# Designing a minibinder against a head-tail adaptor protein

The binder covers a mixed surface on the head-tail adaptor protein of Ruminococcus albus. Strands expose hydrophobic side chains and backbone groups available for hydrogen bonding, a small helical patch presents threonines, and a loop carries both aromatic and acidic residues. The binder itself has 76 residues and three helices.

The target sequence is: MIDIATLNQRIEIQQLTSDKDDRGNPEQVWTTICKRWASANVTGTAFYDARQELVKAQVEFVMRYNKQLAMIDTTKYRIIWKGDIYHILFVDNYKGLNEQLNITAVCFDQNNSLK

The starting binder sequence is: HRELRYTPNQRRQMMRRLAAAAEDPREFREVAGGLLFQVVQAAGPRSPQARRMRRAYEEASHEELKRYLRDFLRRQ

All structures here are computed, and every statement about binding expresses the predicted quality of an interface, untested by experiment. Each step alters the running best and is compared with it.

## Helix 2 and the target's loop and strands

Step 1, Phe37Trp in helix 2, is predicted to leave binding about the same. Both rings rest against the target's Gly44, Thr45 and Phe47, but tryptophan exchanges target Gln58 for Val55. Elsewhere, the binder gains contacts with target Thr43, Phe47 and Arg51. The site seems to accommodate a larger aromatic group without rewarding it, and the binder keeps Phe37.

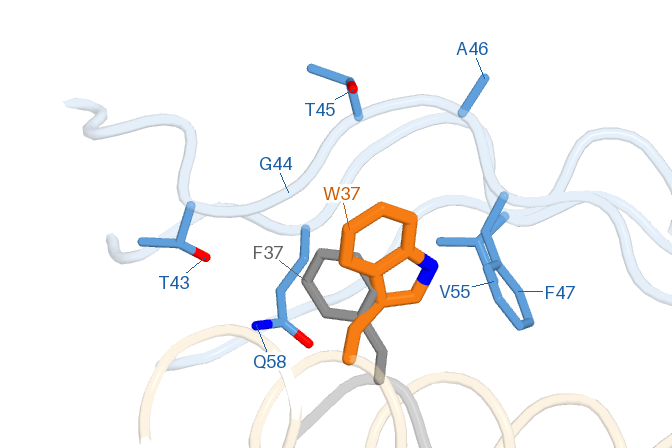
Phe37Trp is shown near target Gly44, Thr45, Phe47, Val55 and Gln58, with the old side chain gray, the new one orange and target residues blue. Dashes in these pictures mark polar contacts in a single prediction; only those that persist from model to model count as bonds in the text.

Predicted binding also holds steady in step 2, Arg29Ala in the same helix. The arginine forms salt bridges with target Asp49 and Glu53, whereas alanine makes no lasting contact. These charge pairs apparently contribute little, as often happens when water competes for charged groups. The starting design remains the running best.

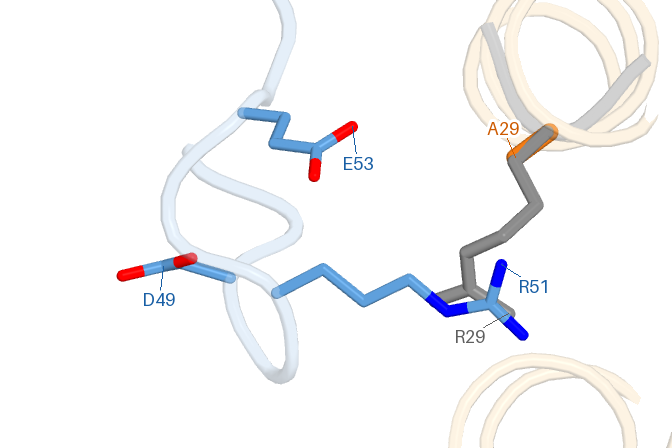
Arg29Ala is shown with target Asp49, Arg51 and Glu53.

Step 3 introduces Gly33Leu, one turn along helix 2, and is predicted to boost binding. Glycine only grazes target Val55, while leucine nestles among target Phe47, Glu53, Val55 and Phe108. Binder Arg29 loses its salt bridge to target Asp49, and binder Arg17 gains contacts with target Thr74, Ile88 and Leu89. The likely benefit is the filling of a largely hydrophobic gap, perhaps helped by leucine's greater preference for helices. Leu33 is carried forward.

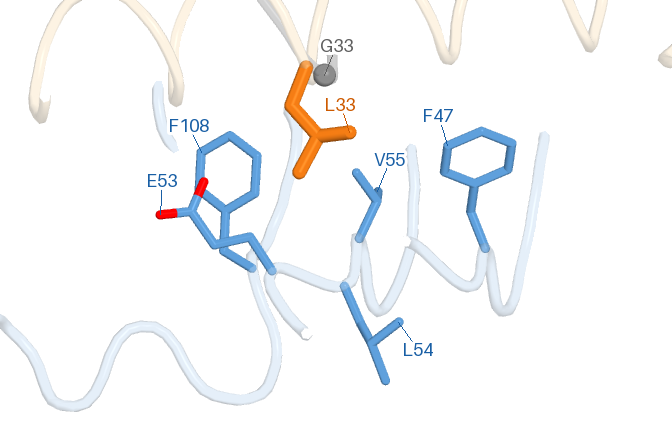
Gly33Leu appears among target Phe47, Glu53, Leu54, Val55 and Phe108.

With Glu27Ala, earlier in helix 2, step 4 leaves predicted binding essentially unchanged. Neither side chain engages the target consistently, which suggests that this charge matters little to the interface. The change is not retained.

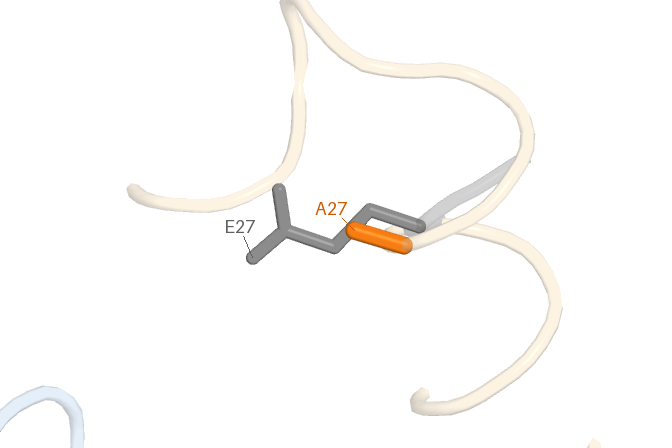
Glu27Ala is shown with no target residue near enough to draw.

In step 5, Gln38Glu in helix 2 is predicted to diminish binding sharply. In the running best, the glutamine lies against target Leu89 and Phe90. Glutamate keeps the Leu89 contact and hydrogen bonds to target Gln58, but leaves Phe90. Binder Asn9 also loses its hydrogen bond to target Val91, and binder Arg17 its packing against target Ile88 and Leu89. A charge beside this hydrophobic patch may be costly to bury and may unsettle helix 1. Gln38 stays.

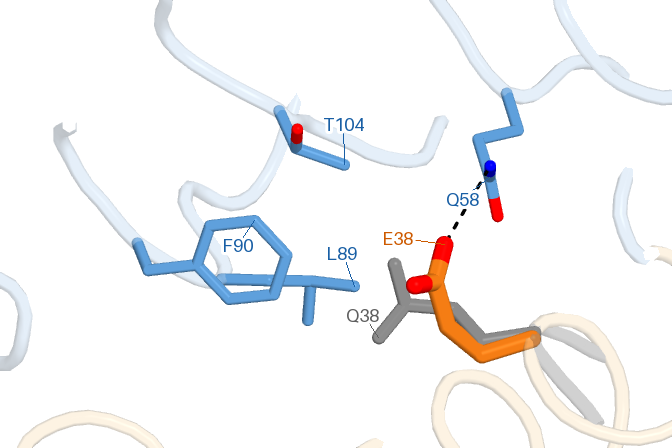
Gln38Glu is shown beside target Gln58, Leu89, Phe90 and Thr104.

## Helix 1 and the surface around target Phe90

Step 6, Gln13Val in helix 1, is predicted to diminish binding greatly. The glutamine touches target Phe90 and hydrogen bonds to the backbone of target Val91. With valine, the binder cannot be placed reliably, so its new contacts are unknown. Valine is short, nonpolar and less suited to a helix, and any of these properties could contribute. The change is discarded.

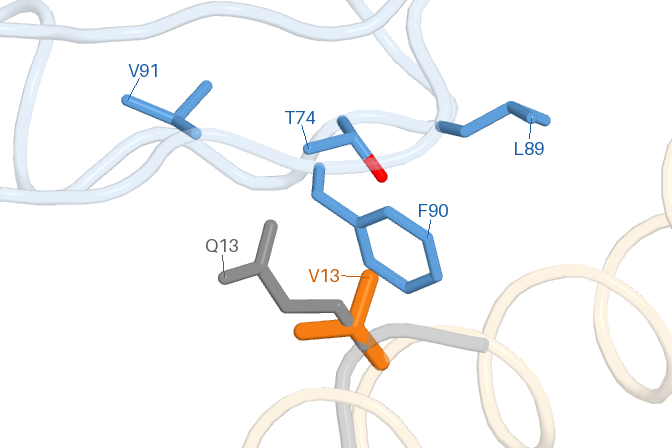
The Gln13Val site is shown with target Thr74, Leu89, Phe90 and Val91.

A turn earlier in the helix, Asn9Glu in step 7 is also predicted to diminish binding substantially. Asparagine hydrogen bonds to the backbone of target Val91, but glutamate finds no stable partner, and binder Arg17 stops packing against target Ile88. An amide can donate a hydrogen bond where a carboxylate cannot, which may explain the loss. Nearby target Asp92 could add repulsion. Asn9 is kept.

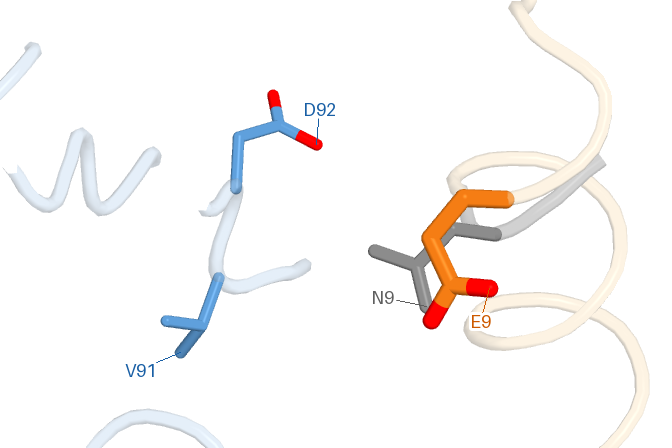
Asn9Glu appears next to target Val91 and Asp92.

Step 8 makes the change Arg17Leu, farther along helix 1, and is predicted to boost binding. Arginine hydrogen bonds to the backbone of target Thr74 and Ile88 and lies against Thr75, Ile88 and Leu89. Leucine retains only the packing with target Thr75 and Leu89, while binder Arg16 comes into contact with that threonine. A compact nonpolar side chain may cover this patch without the cost of immobilizing and partly dehydrating an arginine. Leu17 joins Leu33 in the running best.

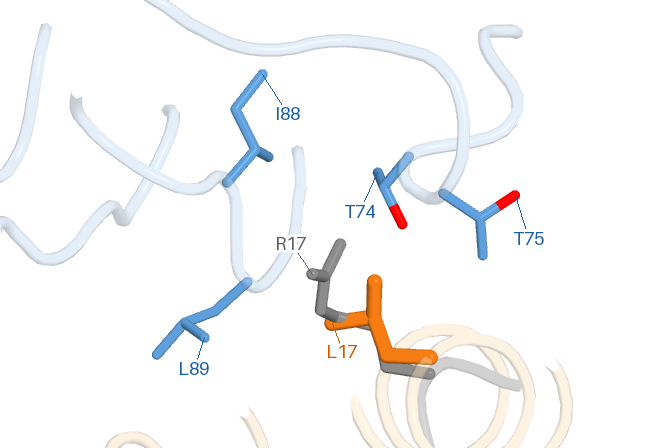
Arg17Leu is shown against target Thr74, Thr75, Ile88 and Leu89.

For Asn9Met in helix 1, step 9 predicts diminished binding. The hydrogen bond to target Val91 disappears, and methionine establishes nothing in its place. Binder Gln10 also parts from target Asp92, and binder Met14 from target Leu89. Since both charged and nonpolar replacements fare worse, the backbone hydrogen bond is probably what counts here. Asn9 again remains.

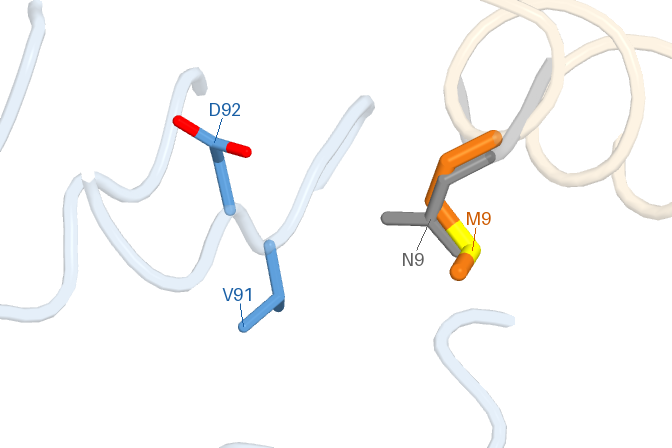
Asn9Met is shown beside target Val91 and Asp92.

At the neighboring position, Gln10Glu in step 10 is predicted to diminish binding severely. Both residues touch target Phe90, but only glutamine packs against and hydrogen bonds to target Asp92. Because their shapes are nearly identical, the plausible cause is chemical: a hydrogen bond donor becomes a negative charge near another negative charge. The running best keeps Gln10.

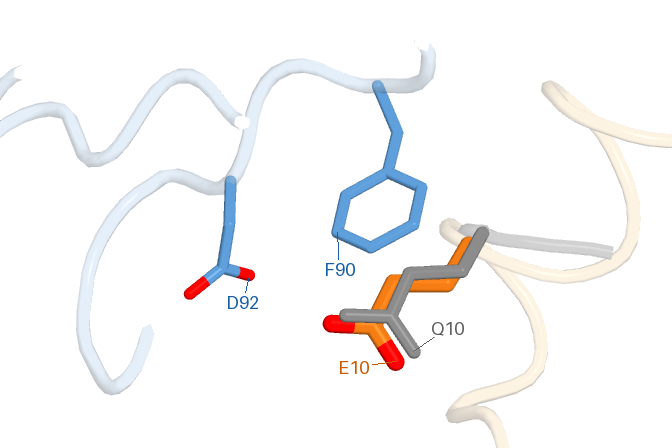
Gln10Glu appears with target Phe90 and Asp92.

Step 11, Met14Tyr in the middle of helix 1, is predicted to diminish binding. Tyrosine meets target Leu89 and Phe90 just as methionine does, but binder Gln38 loses its contact with that phenylalanine. The rigid ring may crowd a space to which flexible methionine adapts, and it is not carried forward.

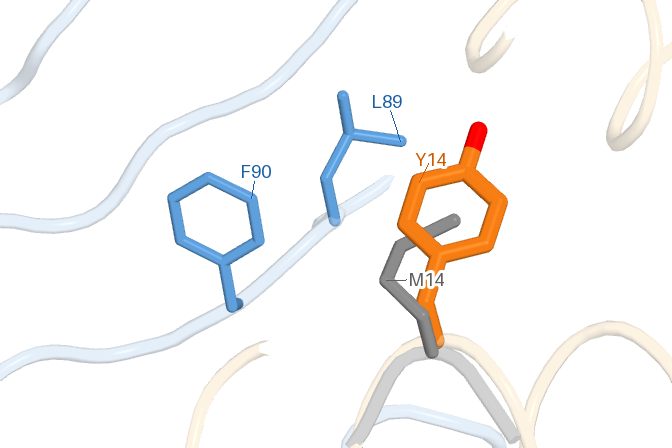
Met14Tyr is shown against target Leu89 and Phe90.

Leu17Ile, the helix 1 change in step 12, is predicted to diminish binding by a wide margin. Both isomers contact target Thr75 and Leu89, so the contacts do not explain the difference. Branching next to the backbone may suit the helix or the local packing less well. Leu17 stays.

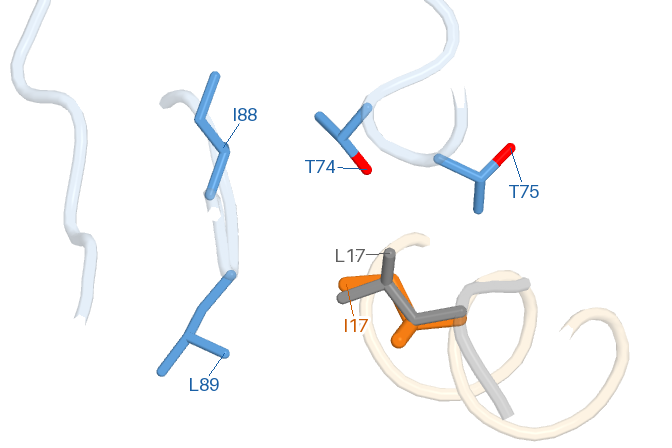
Leu17Ile appears near target Thr74, Thr75, Ile88 and Leu89.

## The binder's N-terminal loop and helix 3

In step 13, Tyr6Met in the loop before helix 1 is predicted to diminish binding. Either side chain reaches target Phe90, leaving no lost contact to account for the result. An aromatic ring may simply make a better partner for the phenylalanine. Tyr6 is retained.

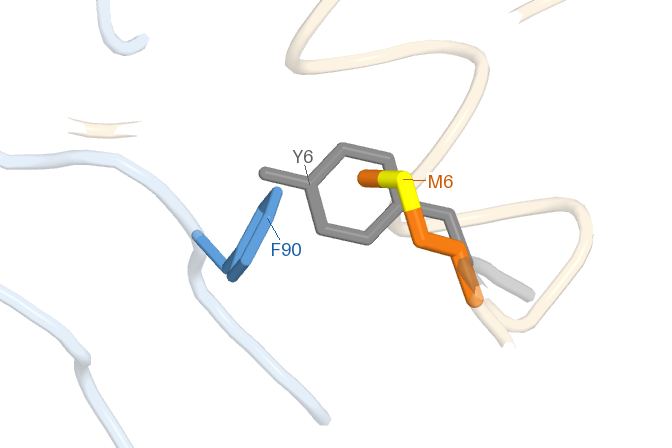
Tyr6Met is shown with target Phe90.

Step 14 places Arg54Phe in helix 3, with no appreciable effect on predicted binding. Phenylalanine preserves the arginine's packing against target Phe47 and extends to Asp49, while binder Glu58 gains a salt bridge to target Arg51. These additions seem to bring no net benefit, and the running best is unchanged.

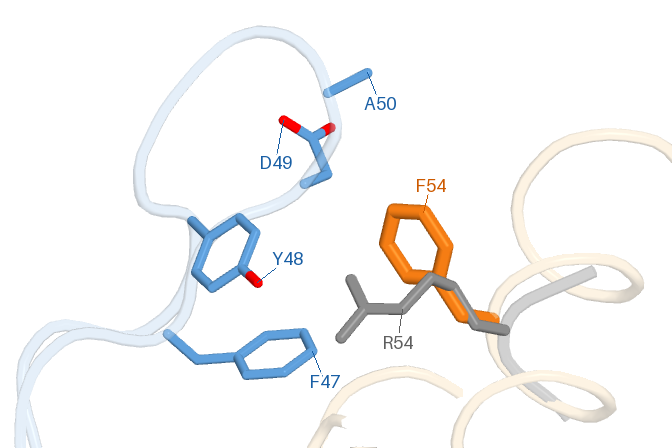
Arg54Phe appears beside target Phe47, Tyr48, Asp49 and Ala50.

## Paired positions across the interface

Step 15 combines changes in the N-terminal loop and helix 3, Tyr6Thr/Arg54Lys, and is predicted to diminish binding strongly. Threonine gives up the tyrosine's contact with target Phe90, and lysine the arginine's contact with target Phe47. Reduced coverage of these rings is a reasonable explanation, although the share of each change cannot be separated. Neither is kept.

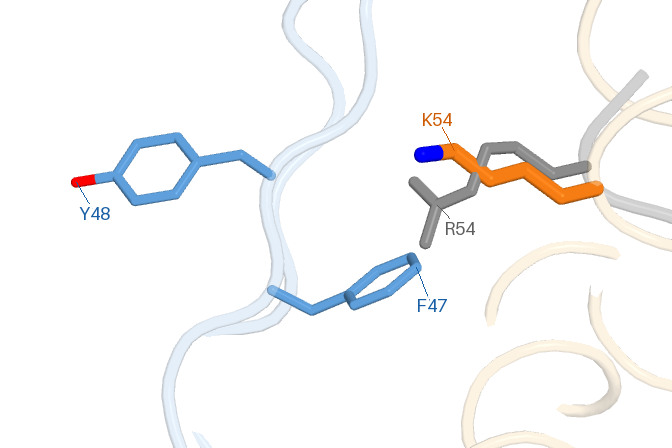
Arg54Lys is shown near target Phe47 and Tyr48.

Within helix 1, Gln10Trp/Leu17Gln in step 16 is predicted to diminish binding greatly. Beforehand, binder Gln10 engages target Phe90 and Asp92, and binder Leu17 covers target Thr75 and Leu89. Afterward, no dependable bound arrangement emerges. Added bulk at position 10, added polarity at position 17 or both could be responsible, and the pair is dropped.

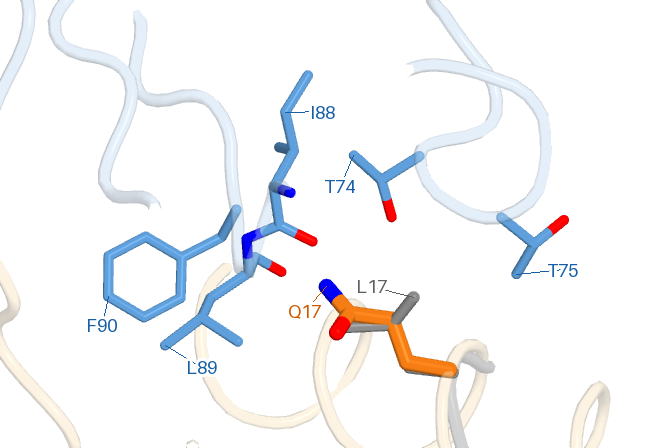
Leu17Gln is laid onto the earlier design's pose beside target Thr74, Thr75, Ile88, Leu89 and Phe90.

Step 17, Leu18Val/Glu58Asp in helices 1 and 3, is predicted to boost binding. Binder position 18 has no persistent target contact before or after. Binder Glu58 has none either, and the aspartate replacing it sits near target Asp49, a normally unfavorable meeting of like charges. The contacts therefore offer no explanation, and neither change can be credited alone. Both enter the running best.

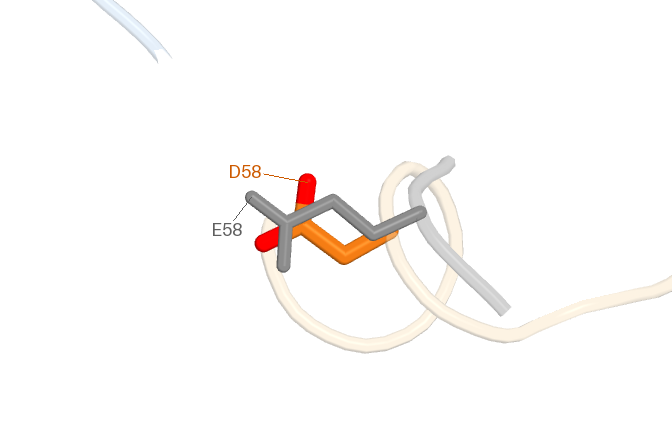
Glu58Asp is shown with no target residue close enough to include.

In step 18, Gln10Arg/Gln41Met in helices 1 and 2 is predicted to diminish binding. Arginine still lies against target Phe90 and Asp92, replacing the hydrogen bond to the aspartate with a salt bridge. Methionine touches target Gly44, as the glutamine does. The cause is not evident from these contacts, but a complementary charge is clearly no guarantee of improvement. The pair is not adopted.

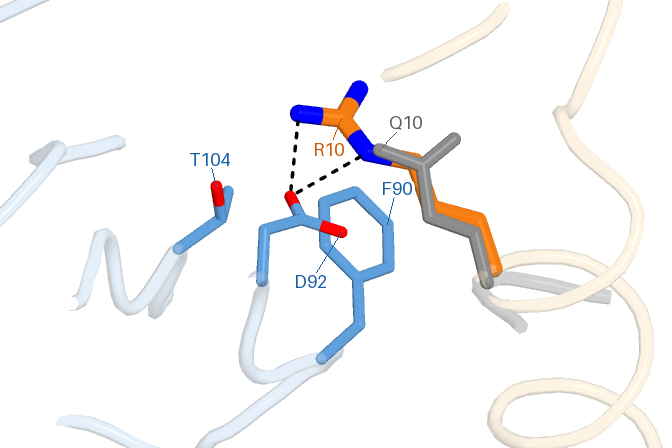
Gln10Arg appears with target Phe90, Asp92 and Thr104.

## The interface as a whole

The best design overall comes from step 17 and carries Arg17Leu/Leu18Val/Gly33Leu/Glu58Asp. Together, these changes are predicted to boost binding greatly over the start, and the interface is modelled with confidence.

Its sequence is: HRELRYTPNQRRQMMRLVAAAAEDPREFREVALGLLFQVVQAAGPRSPQARRMRRAYDEASHEELKRYLRDFLRRQ

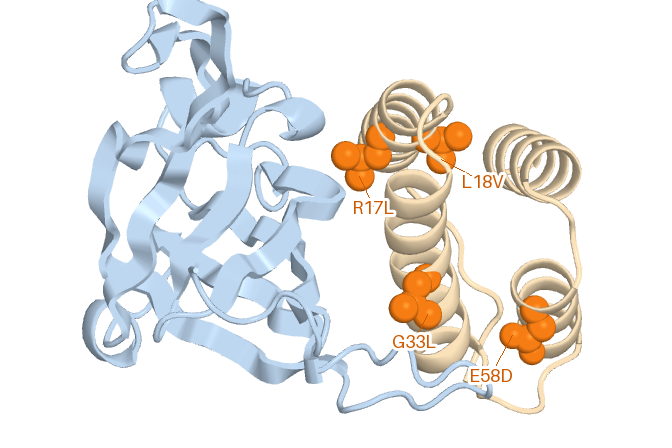
The final complex shows the target in pale blue and the binder in pale orange, with side chains that differ from the start as orange spheres.

Along the target's Phe90 to Asp92, the predictions favor neutral amides at binder positions 9, 10 and 13, which hydrogen bond to the target's Val91 backbone and Asp92. Around target Leu89 and Phe90, they favor tyrosine at binder position 6, flexible methionine at 14 and uncharged glutamine at 38. At binder position 17, facing target Thr75 and Leu89, leucine is preferred to both arginine and isoleucine.

Near target Phe47 and Val55, the predictions favor a space-filling leucine at binder position 33 and accept either phenylalanine or tryptophan at 37. The binder's charges at 27 and 29 appear dispensable, while its Val18 and Asp58 are supported only as a pair. The changes to avoid are acids at binder positions 9, 10 and 38, branching next to the backbone at 13 and 17, methionine at 6 or 9, and tyrosine at 14.